# Fitting a minibinder to an L7Ae family protein

The surface this binder covers is a patch of loops and helix edges, where a proline and a phenylalanine sit among charged and polar side chains. It belongs to a ribosomal L7Ae/L30e/S12e/Gadd45 family protein from the DPANN group.

Target sequence: MSVEDLKKIINENIIIGTDRVIKGLKNNKIKKVFLASNCKKQTKEDILHYAKLGKIQVVELNIPNEEVGIVCKKPFSISVIGY

Starting minibinder, 77 residues: NKKKKKRKKRKKKRIKRRFREYVKHHSAPSAFEMVRSFMRQILPDDEDSDLFEDEDIKEMLAIAEEARRERKKKQNQ

A model of the two together, with the target as the first chain:
Amino acid sequence: MSVEDLKKIINENIIIGTDRVIKGLKNNKIKKVFLASNCKKQTKEDILHYAKLGKIQVVELNIPNEEVGIVCKKPFSISVIGY
Amino acid sequence: NKKKKKRKKRKKKRIKRRFREYVKHHSAPSAFEMVRSFMRQILPDDEDSDLFEDEDIKEMLAIAEEARRERKKKQNQ
């Protein structure tokens, strides 16, 4: 289910990476956040903090960051995605 | 913010230099796999996954494709 939601938006302007997503959350430019299943604890806590302030939904995927990269068609691992 | 941007730019430049050397000594089934294998060595935890723009990835893929093309030329000679 959660991966299916991600697949629906990968052809749109997604934001990849922890720093970029946090900046987007601070600037109210993100509607939803996806986290890889093996996202580091501190990164997850930081994302949840800013997402709660903006009342943004955070979806925890059931695939690890390596597989998230493959789904997004990127040659690197991805822990955090914003939409 | 200026310091963080400079540090990222320097790291990105260093990684691209290492990749140019990497492609001289490694082969892969595709340019995509070559970049992916290199990235696994350099960024195993993806802490810097937001370091690269799409332009940077396109550049690395082009470097890999050129290297693969040159290797195929030598194999056919």

Every structure and change in binding described here is a prediction, not a measurement. Each variant is made from, and compared with, the best design so far, called the template. Substitutions are always in the binder.

## F32S/D46E/D50P/E53R

Q: Could F32S/D46E/D50P/E53R give the binder a tighter hold on the target?

A: No, the predicted hold is far looser. In the template, Phe32 lies against target Lys73, Lys74 and Pro75, Asp46 hydrogen-bonds to target Ser79, Asp50 to the target's Asp19 backbone, and Glu53 pairs with target Arg20. The variant cannot be placed reliably. A proline in helix 3 and a reversed charge beside target Arg20 are both suspects.

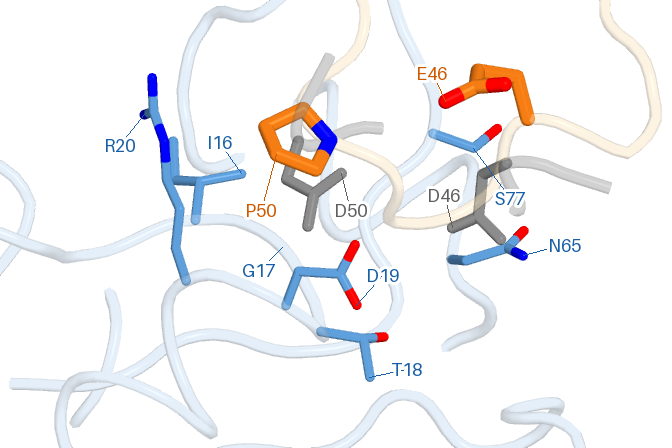
D50P and D46E, with old side chains in gray, new ones in orange, and target residues including Asp19, Arg20 and Asn65 in blue. Here and below, any dashes link polar atoms that lie close in one sampled model; the text counts only contacts that most of the models share.

## S27P/V35I/R40K/S49V

Q: Is S27P/V35I/R40K/S49V expected to keep, gain or lose binding?

A: It is expected to keep it. Helix 2's conservative substitutions preserve their contacts: Ile35 still meets target Pro75, and binder Lys40 inherits the salt bridge to target Glu66. Val49 touches target Ile16 as well as Phe76, while loop position 27 has no steady partner. The template stays.

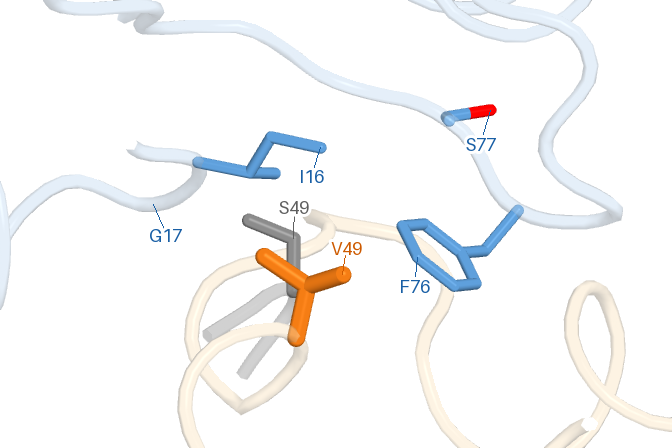
S49V beside target Ile16, Gly17, Phe76 and Ser77.

## S27G/E33A/D48L/S49A

Q: Does S27G/E33A/D48L/S49A reduce the binder's affinity?

A: No, predicted affinity increases, and this becomes the template. In helix 3, Asp48 has no steady contact, whereas Leu48 rests on target Phe76. Ala49 keeps serine's contact with that ring and adds a backbone hydrogen bond to target Arg20. Nearby, binder Asp50 shifts its packing from target Arg20 to Thr18. Nonpolar cover for the ring plausibly helps, although positions 27 and 33 could contribute without touching the target.

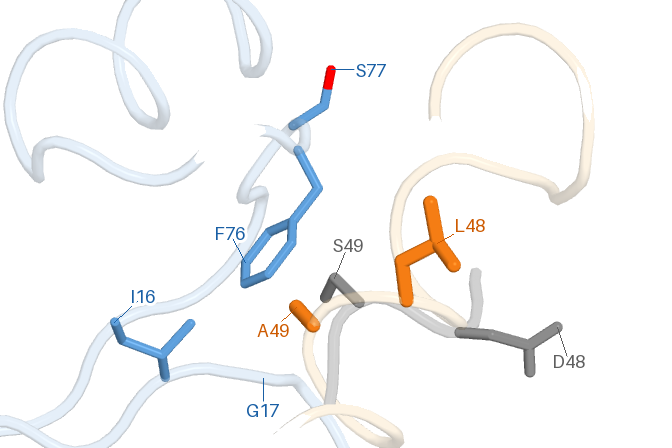
S49A and D48L with target Ile16, Phe76 and Ser77.

## R36W/M39V/D45N/F52D

Q: What does R36W/M39V/D45N/F52D do to the interaction?

A: It greatly loosens the modelled interaction. The template's Arg36 lies on target Ile70 and Pro75, and Met39 on target Pro75 and Phe76. In the binder's loops, Asp45 hydrogen-bonds to target Asn65, and Phe52 makes a backbone hydrogen bond to target Arg20. No dependable complex emerges for the variant, so disturbed packing around target Pro75 is only a guess.

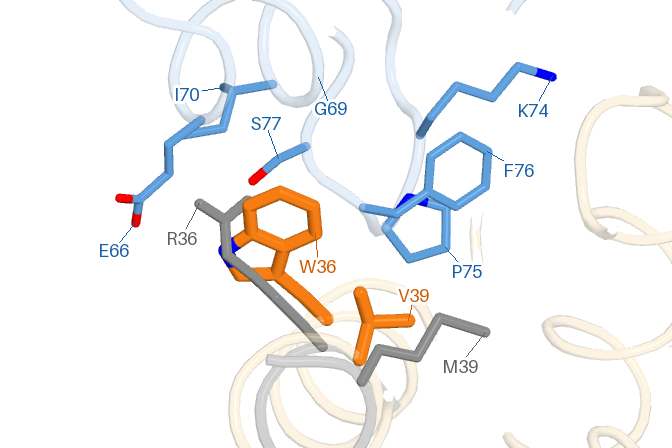
R36W and M39V near target Ile70, Pro75 and Phe76.

## K13E/Q41A/L43G

Q: How does predicted affinity change with K13E/Q41A/L43G?

A: Predicted affinity rises, and all three are carried forward. These positions, in helix 1, helix 2 and the following loop, have no lasting target contact before or after. Elsewhere, binder Asp46 gains a hydrogen bond to target Asn65, while Leu48 eases away from target Phe76. The contacts do not clearly explain the gain.

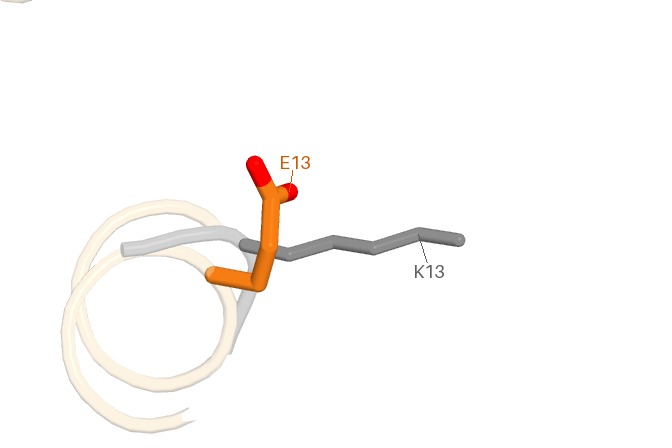
K13E, with no target residue close enough to draw.

## D46E/L48I/D54G

Q: Could D46E/L48I/D54G tighten the binder's hold?

A: No, the predicted hold stays similar, so the template remains. Glu46 keeps the hydrogen bond to target Ser79 and trades target Asn65 for Thr43 and the Lys40 backbone. Ile48 settles against target Phe76, which leucine only grazes. In helix 4, Gly54 gives up the salt bridge to target Lys74. Gains and losses may cancel.

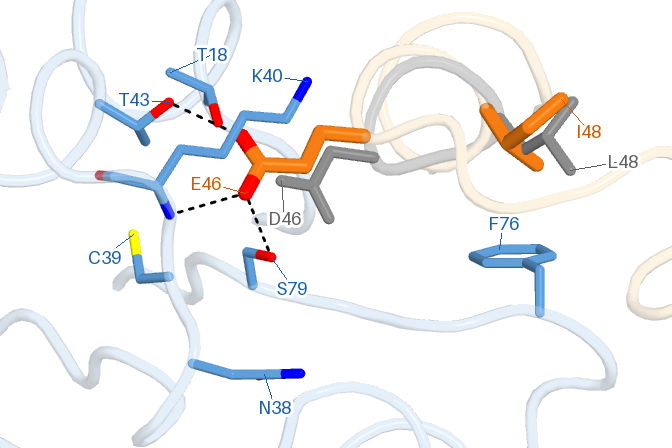
D46E and L48I with target Lys40, Thr43, Phe76 and Ser79.

## A31P/L61E

Q: Should we expect A31P/L61E to keep, gain or lose binding?

A: It is predicted to gain binding, and becomes the template. Neither position engages the target before or after, though binder Leu48 regains its contact with target Phe76. Proline might steady the start of helix 2, and glutamate might suit an exposed site on helix 4, but both ideas are inferences.

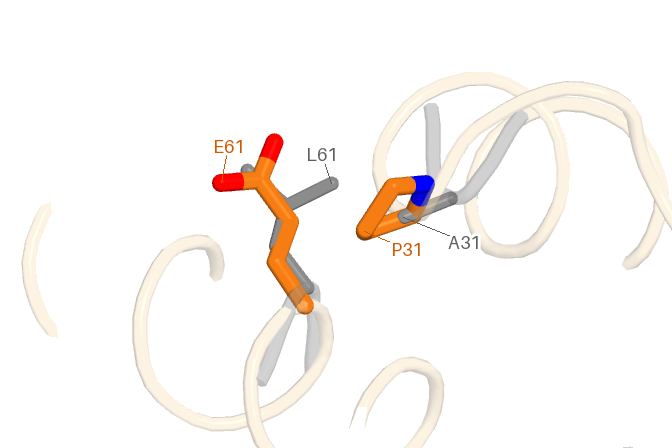
A31P and L61E, with no target residue within drawing range.

## M39I/A49W

Q: Does M39I/A49W reduce affinity for the target?

A: Yes, computed affinity drops sharply. Ile39 keeps methionine's contact with target Pro75 and also reaches Phe76. Trp49 still touches that ring, but the backbone hydrogen bond to target Arg20 disappears, as does binder Leu48's packing. Tryptophan may be too bulky for helix 3 to sit as before, though it is not tested alone.

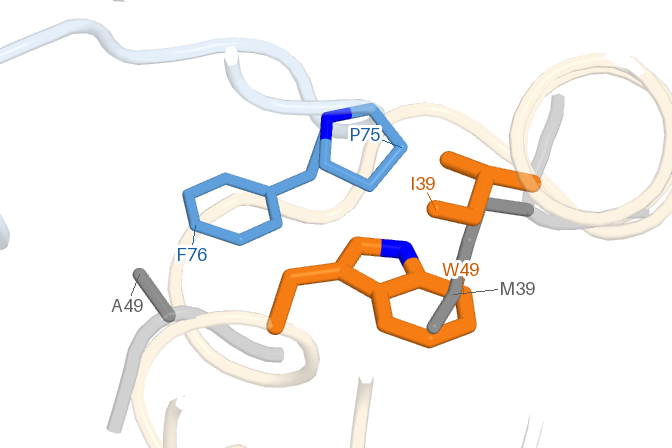
A49W and M39I by target Pro75 and Phe76, with the old binder laid onto the new pose.

## K2E/K58E/I63V

Q: What happens to the interaction with K2E/K58E/I63V?

A: Nothing notable; the modelled interaction holds. Position 2 in helix 1 and positions 58 and 63 in helix 4 lack steady target partners in either design, which may be why even two charge reversals are tolerated. The template is unchanged.

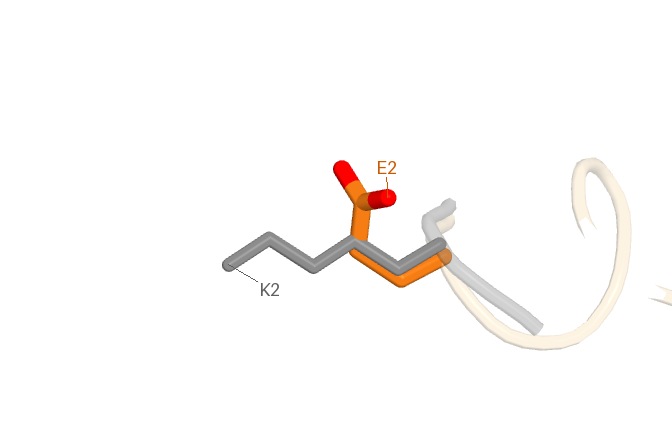
K2E, with no target residue near enough to show.

## Y22W/L48Q/I57T

Q: Which way does predicted affinity move with Y22W/L48Q/I57T?

A: Predicted affinity falls steeply. Gln48 stays on target Phe76 and adds hydrogen bonds to target Ser77, Thr57 keeps isoleucine's contacts with target Pro75 and Phe76, and position 22 remains outside the interface. Lost contacts therefore do not explain it. One possibility is that polar side chains make poorer cover for these nonpolar rings, since burying them means stripping away water.

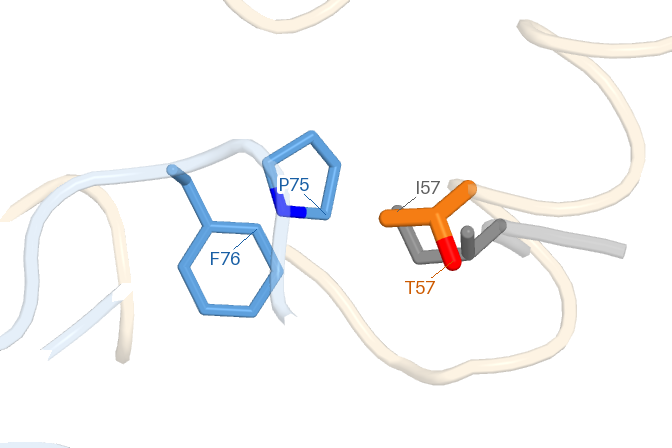
I57T against target Pro75 and Phe76.

## L48A/A49M/D54K

Q: Could L48A/A49M/D54K give a firmer hold?

A: No, the computed hold is much looser. The template's Leu48 and Ala49 both touch target Phe76, and Asp54 pairs with target Lys74. The variant's placement is uncertain, but it swaps large and small side chains at the ring and puts a positive charge near a target lysine. Either could hurt.

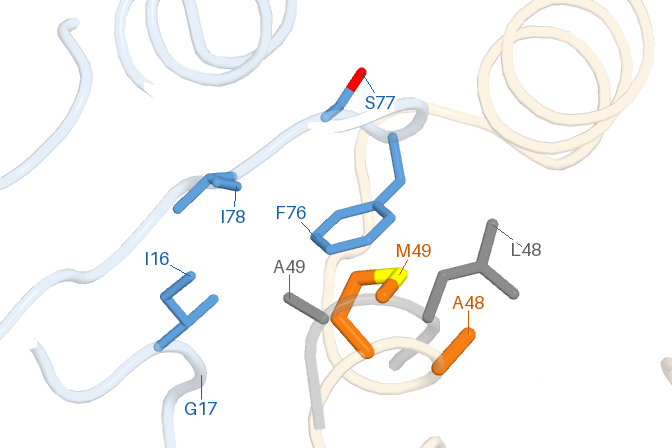
A49M and L48A near target Ile16, Phe76 and Ile78.

## R36M/R40G/D50N/F52D

Q: Is R36M/R40G/D50N/F52D expected to keep, gain or lose binding?

A: A large loss is expected. The substitutions remove both helix 2 charges that pair with target Glu66, alter Asp50 where it hydrogen-bonds to the target's Thr18 and Asp19 backbone, and replace Phe52, a neighbour of target Phe76, with an acid. With no trustworthy model of the new complex, the blame cannot be divided.

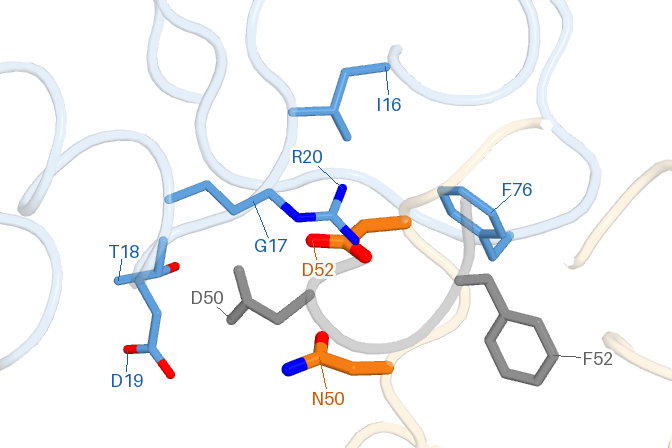
D50N and F52D near target Thr18, Asp19, Arg20 and Phe76, with the variant laid onto the template's pose.

## F32D/R36I/F52Y/I57D

Q: Does F32D/R36I/F52Y/I57D lower the binder's affinity?

A: Yes, predicted affinity decreases greatly. In the template, Phe32, Arg36 and Ile57 all touch target Pro75, while Phe52 and Ile57 meet target Phe76. The new contacts cannot be modelled reliably, but aspartates at 32 and 57 would probably be costly to bury against those rings.

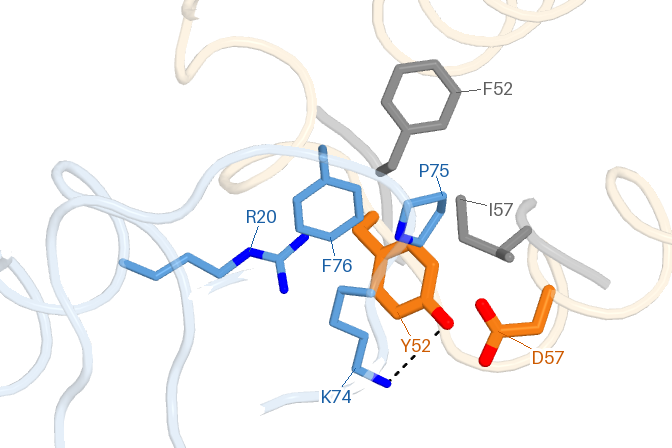
F52Y and I57D with target Arg20, Lys74, Pro75 and Phe76.

## D46S/L48M

Q: What does D46S/L48M do to the interaction?

A: It loosens the predicted interaction. The template's Asp46 hydrogen-bonds to target Ser79, which the shorter Ser46 hardly reaches. Met48 keeps leucine's contact with target Phe76. The lost bond is a reasonable suspect, since glutamate preserves it in the tolerated D46E/L48I/D54G variant, but methionine may share the cost.

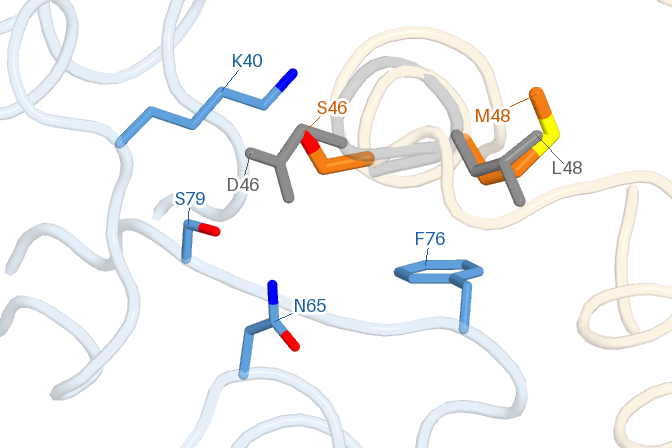
D46S and L48M with target Lys40, Asn65, Phe76 and Ser79.

## R36L/E61M

Q: What change in predicted affinity follows R36L/E61M?

A: Predicted affinity holds steady, and the template stays. Leu36 retains contact with target Pro75 but loses arginine's contact with target Ile70 and its salt bridge to Glu66. That bridge seems dispensable, perhaps because binder Arg40 pairs with the same glutamate. Position 61 still has no steady partner.

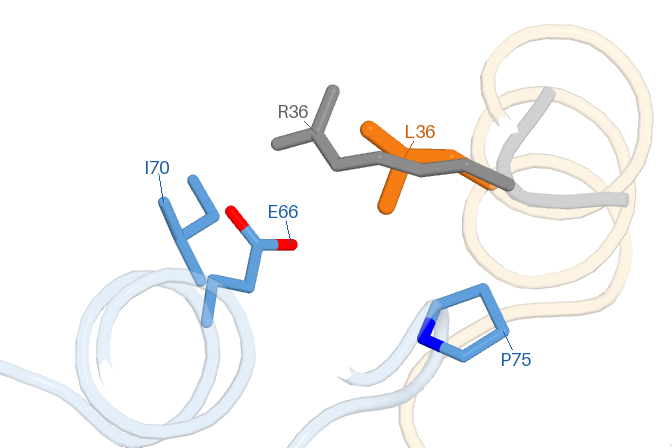
R36L beside target Glu66, Ile70 and Pro75.

## A49V/E53D/A62S

Q: Could A49V/E53D/A62S strengthen the hold on the target?

A: No, the modelled hold is far looser. The shorter Asp53 loses glutamate's salt bridge to target Arg20. Val49 adds contacts with target Ile16 and Gly17, but binder Met39 and Leu48 come away from target Pro75 and Phe76, respectively. Position 62 makes no lasting contact. Valine at 49 is tolerated in an earlier variant, which points toward the lost bridge, though valine may also fit this template less well.

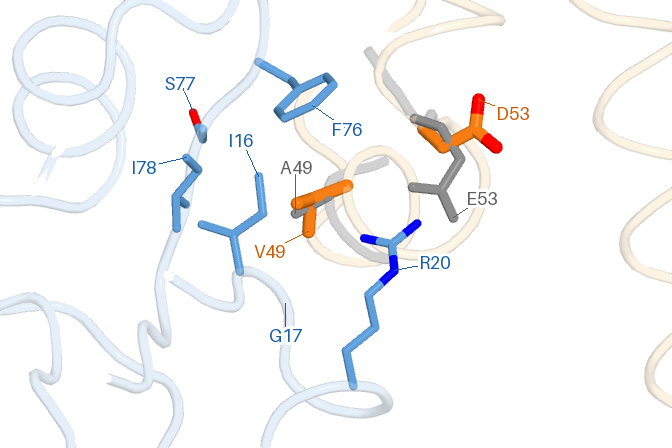
A49V and E53D near target Ile16, Gly17, Arg20 and Phe76.

## The final design

The best design overall is the template established by A31P/L61E: NKKKKKRKKRKKERIKRRFREYVKHHGAPSPFAMVRSFMRAIGPDDELADLFEDEDIKEMEAIAEEARRERKKKQNQ

It carries K13E/S27G/A31P/E33A/Q41A/L43G/D48L/S49A/L61E and is predicted to bind far better than the start, with a confidently modelled interface. Among the new residues, only Leu48 and Ala49 steadily touch the target, so any benefit from the others is presumably indirect.

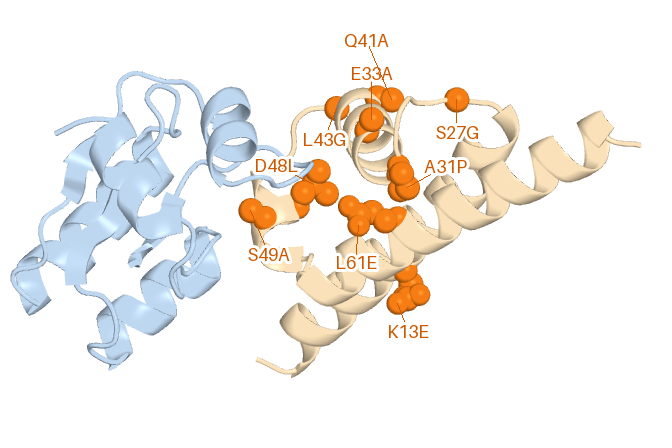
The whole final complex, with the target pale blue, the binder pale orange, and side chains that differ from the start as orange spheres.

## What this target wants from a binder

The predictions favor nonpolar cover for target Pro75 and Phe76. Binder Phe32, Val35, Met39 and the side chain at 36 surround the proline, Leu48, Ala49 and Phe52 meet the phenylalanine, and Ile57 spans both. Isoleucine appears acceptable at 35 and 48, as does leucine at 36, while 49 seems best kept small.

Around that core, they favor an acid at 46 that reaches target Ser79, Asp50 against the target's Thr18 and Asp19 backbone, Glu53 reaching target Arg20, and a positive side chain at 40 for target Glu66. Binder Lys4 and Lys8 pair with target Asp19 but are never varied. The salt bridges from positions 36 and 54 each look expendable.

Because the substitutions come in groups, the warnings are inferences too. The predictions argue against polar or charged replacements for binder Phe32 and Ile57, aspartate at 52, bulky side chains at 49, and shortening 46 or 53 until their partners are out of reach.